User: The target is a TIGR00725 family protein from Nitrososphaerota.

Target sequence: MTVAIILSKSLPKRIAVCGSNVLTSQFVINIAENLGSEIGKHNGILLCGGMGGVMESVSRGVKKSNGITVGILPNENKSDANPYIDIIINTSLGKMRNFFVVSIADVVIGIAGSWGTLSELSMAMNLNKKVILLANTGGVVDLLINSKSQTPSGTFFIAKDINSAISEAFSSN

Starting minibinder: GDIEDDLLDQLRNVDIDFDDADDKDDAFDALNDAFRKVVKKARDYYYDDGDFYDFLQLFGDAYFNLYLAAYEDHRRRDDAARQ

Modelled complex:
């Protein structure tokens, strides 16, 4: 298969999921895993930083539905990827890896998270990406939702549940 | 520009032919090496970080599509070989 043919093909929707790589509540773990399963069922491709926490939980969910998971790592160490990543991209971009994840996404979904997640969500909004915040997951996602009156209007969609998030993610705009 | 076209051509020249490959891992390693080589050249070329970010987005999109297609082709061939 030649590169020219590959580059001309229409490809599945690329869904970036951003969330903390540290320990989180069982509620958030379940939500992330169920979101992942729905992404796979809808033939979306998961993009993430490829590490633990929310990224691992959502990756596990995608694999349960036989979907494809892509981990975009900041370094050249493949062993840093969680065990549910199919495609490991070792970028050596360091901190710029977060920009790469959101820049190639069609949709960016935020779940809970801390400063790294906020940085990714902010970059995604500044790039005019479709940004979906999954409400009531805590962290910087709920911080942004609770501060909506102080954000530019139309910068993100608030999803009350997984069905709402998936419907918005796979809509034609 | 001319430099963007040259860097994207480096992706087009990556040989992804699993029928001729001795080791499928070598093909995926070549894709990761190509990414890093192109990004290094682009970083040396662009003085303005904004121009580099714009290139990275364009190149990243093309690279991702190439890698994904190669991965899906490999997975399909591997499934067929196990039957």
């Amino acid at each position: 298969m030649t590169v020219a043919i590959i580059l001309s093909k229409s490809l599945p929707k690329r869904i970036a999921v951003c969330g903390s790589n540290v320990l989180t509540s069982q509620f958030v773990i379940n939500i992330a895993e169920n979101l992942g399963s729905e992404i796979g069922k809808h033939n979306g491709i998961l993009l993430c930083g490829g590490m633990g926490g929310v990224m691992e939980s959502v990756s596990r969910g995608v694999k349960k539905s036989n979907g494809i998971t892509v981990g975009i790592l900041p370094n050249e160490n493949k062993s840093d990827a969680n065990p549910y990543i199919d495609i490991i991209i070792n970028t050596s971009l360091g901190k710029m890896r977060n920009f790469f994840v959101v820049s190639i996404a069609d949709v960016v979904i935020g779940i809970a998270g801390s400063w790294g997640t906020l940085s990714e969500l902010s970059m995604a909004m500044n790039l005019n990406k479709k940004v979906i915040l999954l409400a009531n997951t805590g962290g910087v996602v709920d911080l942004l939702i609770n501060s909506k009156s102080q954000t530019p209007s139309g910068t993100f969609f608030i999803a009350k549940d997984i069905n709402s998030a998936i419907s918005e993610a796979f809509s034609s705009n | 520009g001319d430099i963007e076209d040259d860097l994207l051509d480096q992706l087009r020249n990556v040989d992804i032919d699993f029928d001729d490959a001795d080791d499928k891992d070598d093909a995926f390693d070549a894709l990761n090496d190509a990414f890093r080589k192109v990004v290094k050249k682009a970083r040396d070329y662009y003085y303005d970080d904004g121009d580099f970010y714009d290139f990275l987005q364009l190149f990243g999109d093309a690279y991702f599509n190439l890698y994904l297609a190669a991965y899906e082709d490999h997975r399909r061939r591997d499934d067929a070989a196990r039957q």

Expert: Every structure and binding outcome here is a prediction, with no measured affinity behind it.

User: With V39→A, L56→V and L68→H in the binder, is binding tightened or loosened?

Expert: Greatly loosened, by the look of the prediction. In the starting design, L56 in the third helix rests against target L93, F99 and F100, L68 meets target I45, and V39 in the second helix grazes target L93. The mutant cannot be placed on the target reliably. Shrinking or polarizing these side chains plausibly weakens hydrophobic packing, but no single edit can be blamed. The start remains the running best.

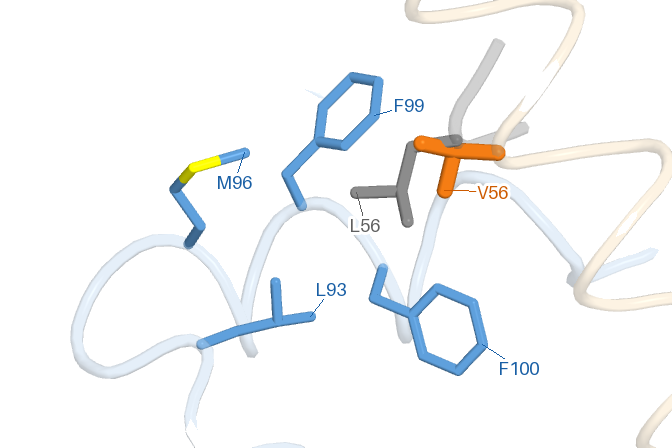
L56→V, overlaid on the earlier pose near target L93, M96, F99 and F100, with the old side chain gray, the new one orange and target residues blue. The close-ups each come from a single predicted structure, whose polar contacts are dashed; the text follows the consensus of the predictions, so the two can differ.

User: Does D61→N make the association less stable?

Expert: No, predicted stability is about the same. In the third helix, D61 forms a salt bridge with target R14. Asparagine hydrogen-bonds to that arginine instead and lies against target I104, which may offset the lost charge. The edit is not kept.

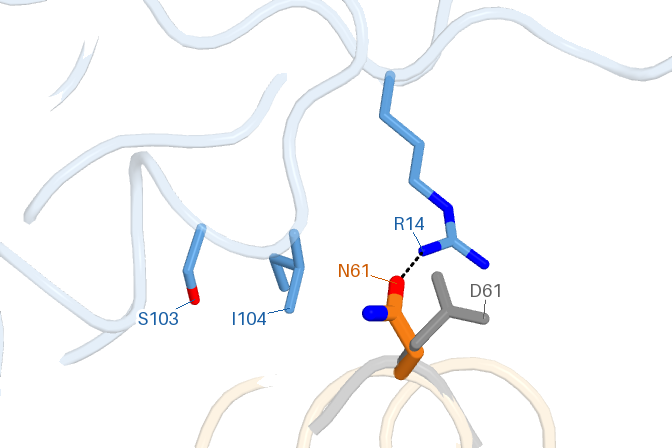
D61→N with target R14, S103 and I104.

User: Is binding preserved, improved or reduced following N65→R?

Expert: Improved, in the model. N65, also in the third helix, only brushes target L7, L11 and R14. The longer arginine lies along L7 and L11 and hydrogen-bonds to the backbone of target K9, while binder F64 gains contact with L11. These additions seem to outweigh having a positive charge near R14. This mutant becomes the running best.

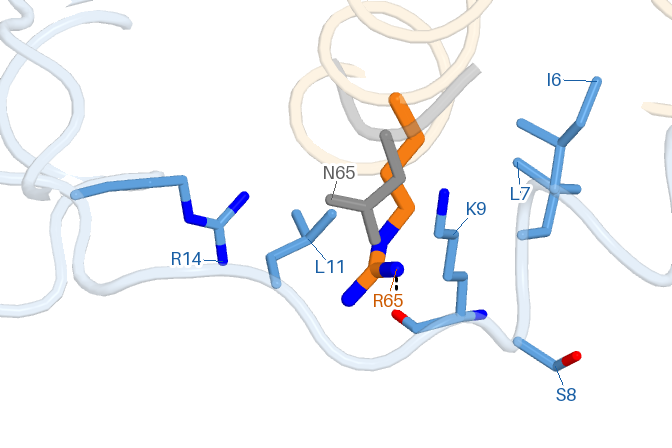
N65→R with target L7, K9, L11 and R14.

User: Do F35→M, Q57→L and E72→D together tighten or loosen binding?

Expert: They are predicted to loosen it. In the second helix, F35 sits against target T91 and F100, whereas methionine finds no lasting contact. In the third, the shorter D72 loses the salt bridge that E72 makes with target K9, and L57 meets target F99 just as glutamine does. Either loss could matter, and the edits are all dropped.

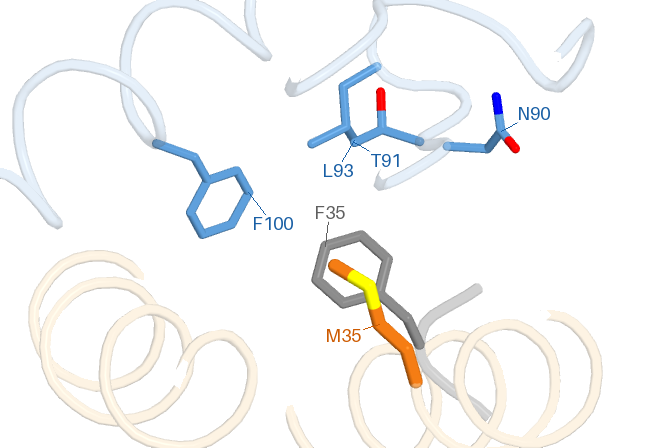
F35→M with target T91, L93 and F100.

User: Does L56→N make the association less stable?

Expert: Yes, it is expected to become less stable. Asparagine still touches target F99, but binder Q57 no longer does. Binder R36 gains a hydrogen bond to the backbone of target N90, and binder V39 reaches target L93, yet these apparently fail to compensate. A polar amide probably suits this hydrophobic patch less than leucine, so L56 stays.

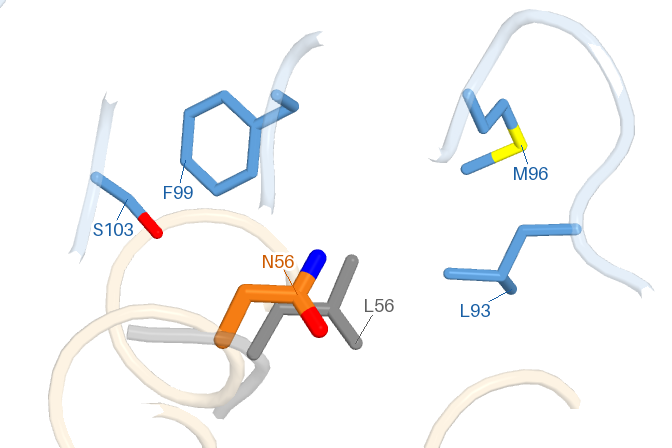
L56→N with target L93, M96 and F99.

User: Is binding preserved, improved or reduced after D15→T?

Expert: Preserved, according to the prediction. D15 lies in a binder loop with no consistent hold on the target. Threonine just skims target V3, and binder F52 picks up target L93, to little apparent effect. The running best is unchanged.

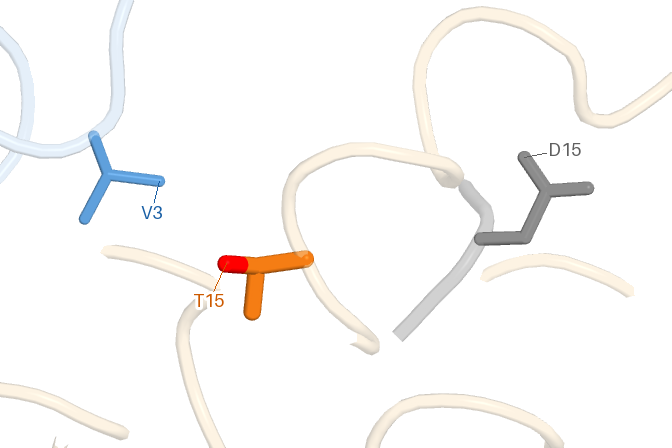
D15→T near target V3, with the old binder overlaid on the new pose.

User: With Y63→A, is binding tightened or loosened?

Expert: Much tightened, as modelled. Neither side chain at this third-helix position holds steady contact with the target, although the tyrosine meets target I89 in the starting design. The gains come in the second helix: binder F35 now reaches I89, and binder R36 meets target T91 and hydrogen-bonds to the backbone of target N90. Removing the bulky ring may let that helix settle closer. This is the new running best.

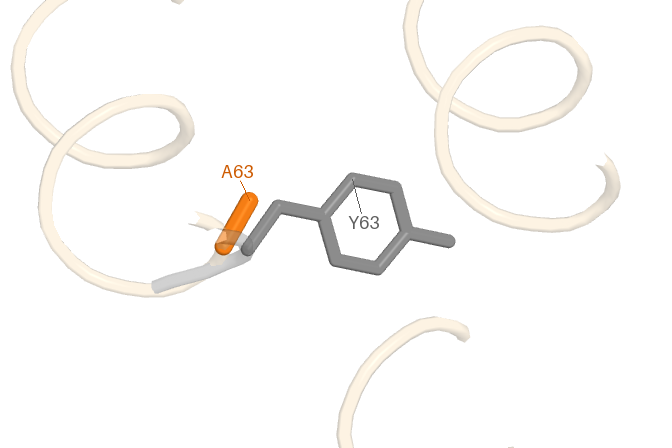
Y63→A, with no target residue close enough to draw.

User: Do L8→R, F18→L and A21→Y make the association less stable?

Expert: No, the computed association becomes more stable. Position 8 in the first helix and position 21 in a loop have no regular target partner before or after, and L18, also in a loop, only grazes target I6. Elsewhere, binder A62 gains contact with target L7 and binder R65 hydrogen-bonds to its backbone, while binder F59 leaves target F100. The benefit looks indirect and cannot be assigned to one edit. All three join the running best.

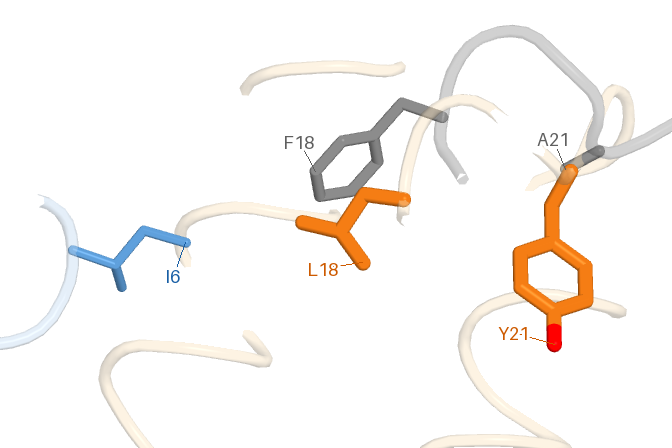
F18→L and A21→Y, shown with target I6.

User: Is binding preserved, improved or reduced following Y67→H?

Expert: Reduced, the model suggests. Both rings reach from the third helix to I87 and I89 on a target strand, but the smaller, more polar histidine probably covers those isoleucines less well. Binder V39 also loses target F100, and binder R65 loses its hydrogen bond to the backbone of target L7. Y67 stays.

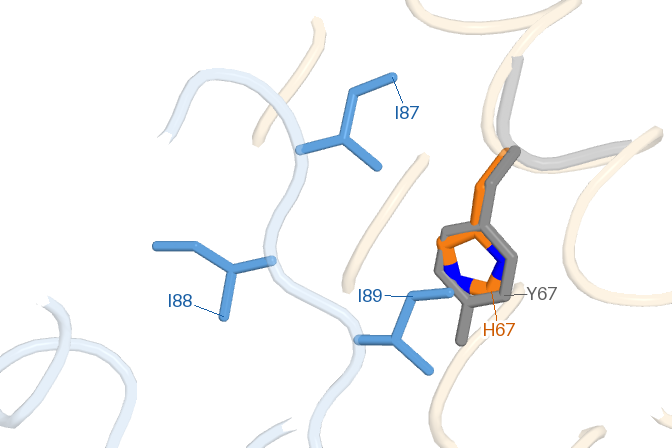
Y67→H with target I87, I88 and I89.

User: Does E72→L tighten or loosen binding?

Expert: Seemingly neither, going by the prediction. In the running best, E72 no longer shows its salt bridge with target K9 and only brushes target I68. Leucine does the same, so its hydrophobic surface probably finds little to cover. The edit is not adopted.

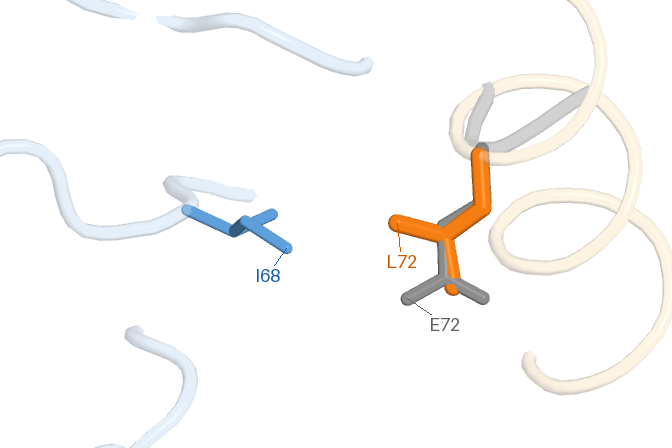
E72→L with target I68.

User: On the present running best, does D15→T make the association less stable?

Expert: Yes, this time it is predicted to be less stable. Threonine again skims target V3, and binder R65 gains a hydrogen bond to the backbone of target I6. However, binder F35, A62 and L68 lose target I89, L7 and I68, respectively. The local contact does not explain those shifts, but an edit's effect can evidently depend on the surrounding sequence. D15 stays.

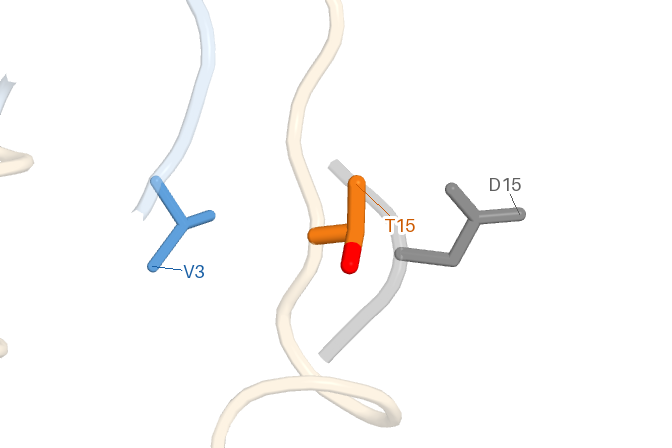
D15→T with target V3.

User: Is binding preserved, improved or reduced with Q57→N?

Expert: Preserved, as computed. Q57 leans on target F99 from the third helix, while the shorter asparagine makes only glancing contact with F99 and target S103. That packing therefore seems to contribute little. The running best stands.

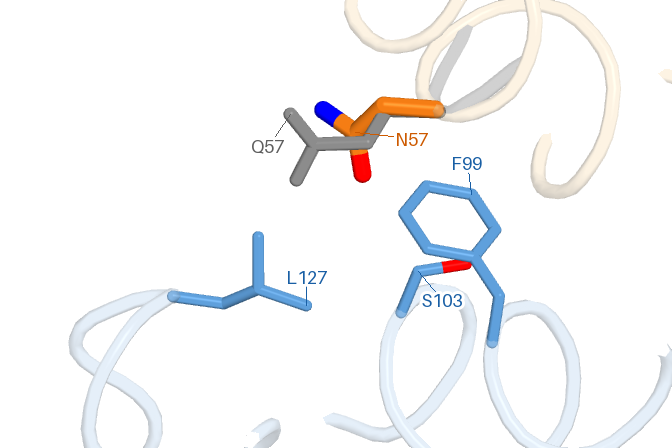
Q57→N with target F99, S103 and L127.

User: With Y53→Q, G60→M and Y67→H, all in the third helix, is binding tightened or loosened?

Expert: Sharply loosened, in the prediction. Q53 keeps the tyrosine's contact with target F99, and H67 stays on target I87 and I89. G60 lies just within reach of target F100 and I104, and methionine presses against F100. Binder Q57 and L68 gain target S103 and I87, respectively, but binder N32 loses its packing against target N90 and its hydrogen bonds to the backbone of target I88 and N90. Y67→H is already unfavorable alone, and extra bulk at 60 may also shift the binder. None is kept.

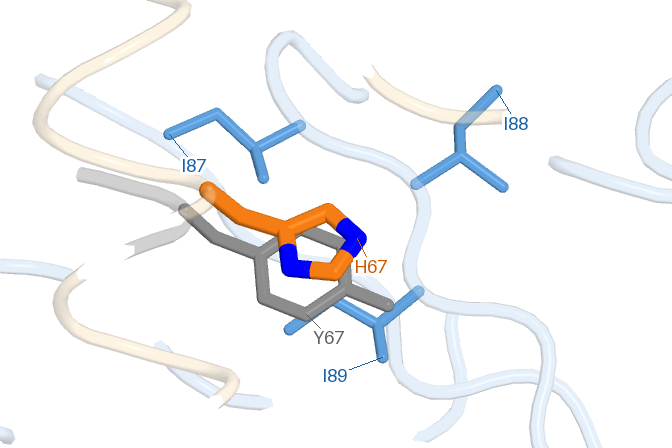
Y67→H with target I87, I88 and I89.

User: Does Y53→Q alone make the association less stable?

Expert: No, modelled stability is about the same. Glutamine still meets target F99, so an aromatic ring seems unnecessary here. The previous mutant's large drop more likely comes from G60→M together with Y67→H, or from the full combination. Y53 remains in the running best.

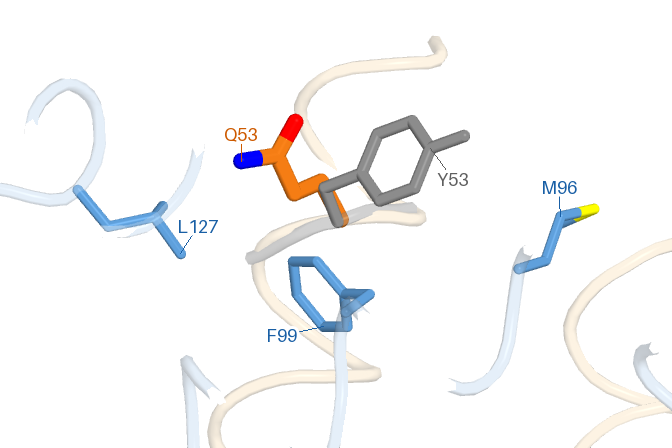
Y53→Q with target M96, F99 and L127.

User: Is binding preserved, improved or reduced following F35→Y?

Expert: Heavily reduced, by the prediction. F35 nestles against target I89, T91 and F100, whereas tyrosine merely grazes target L93. Binder D29 loses its salt bridge with target K78, and binder N32 its hydrogen bonds to the backbone of target I88 and N90. New contacts from binder K24, A27 and F59 to target I6, V3 and F100, respectively, suggest a shifted pose. The added hydroxyl probably does not fit this largely nonpolar site, and F35 stays.

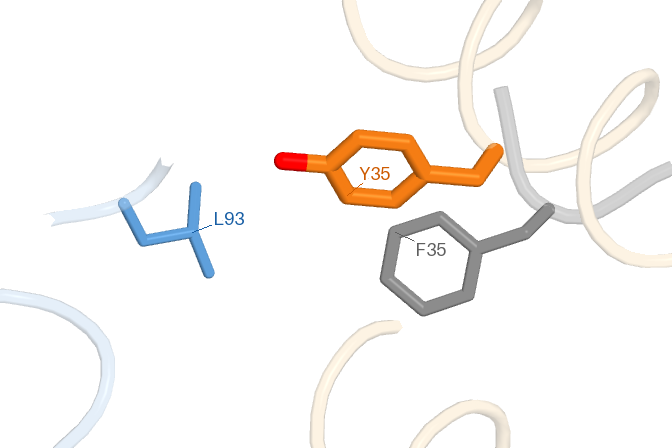
F35→Y near target L93, with the old binder overlaid on the new pose.

User: Which design is best overall?

Expert: The one carrying L8→R, F18→L, A21→Y, Y63→A and N65→R. It is predicted to bind far better than the start, with a confidently modelled interface.

Final sequence: GDIEDDLRDQLRNVDIDLDDYDDKDDAFDALNDAFRKVVKKARDYYYDDGDFYDFLQLFGDAAFRLYLAAYEDHRRRDDAARQ

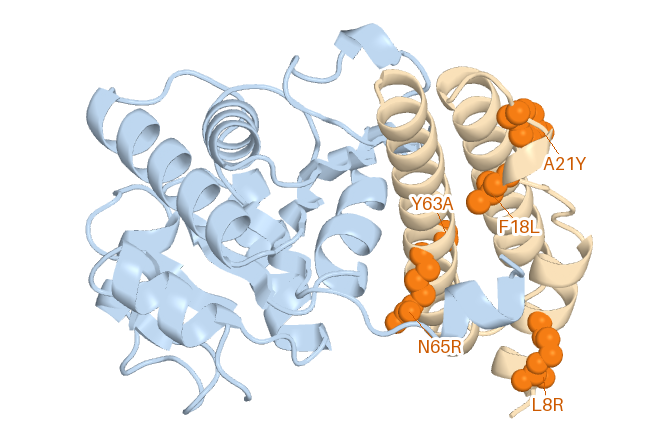
The final complex, with the target pale blue, the binder pale orange and side chains that differ from the start as orange spheres.

User: What does this target want from a binder?

Expert: The predictions favor hydrophobic side chains along the binder's second and third helices: phenylalanine at 35 against target I89, T91 and F100, leucine at 56 against target F99 and F100, and tyrosine at 67 over target I87 and I89. Binder F64 also sits against target L11, I45, L47, V70 and I104, though it is never varied.

Polar contacts accompany this packing. Binder N32 and R36 hydrogen-bond to the target backbone around N90, and binder D29, R36 and D61 pair with target K78, E76 and R14, respectively. The models prefer a small residue at binder position 63 and arginine at 65, reaching target L7, K9 and L11. They tolerate Q53, N57, N61 and L72 individually.

They disfavor tyrosine at 35, asparagine at 56, histidine at 67 and, in the final design, threonine at 15. Methionine at 35 or 60 and the edits at 39 and 68 also warrant caution, although each appears only alongside other changes.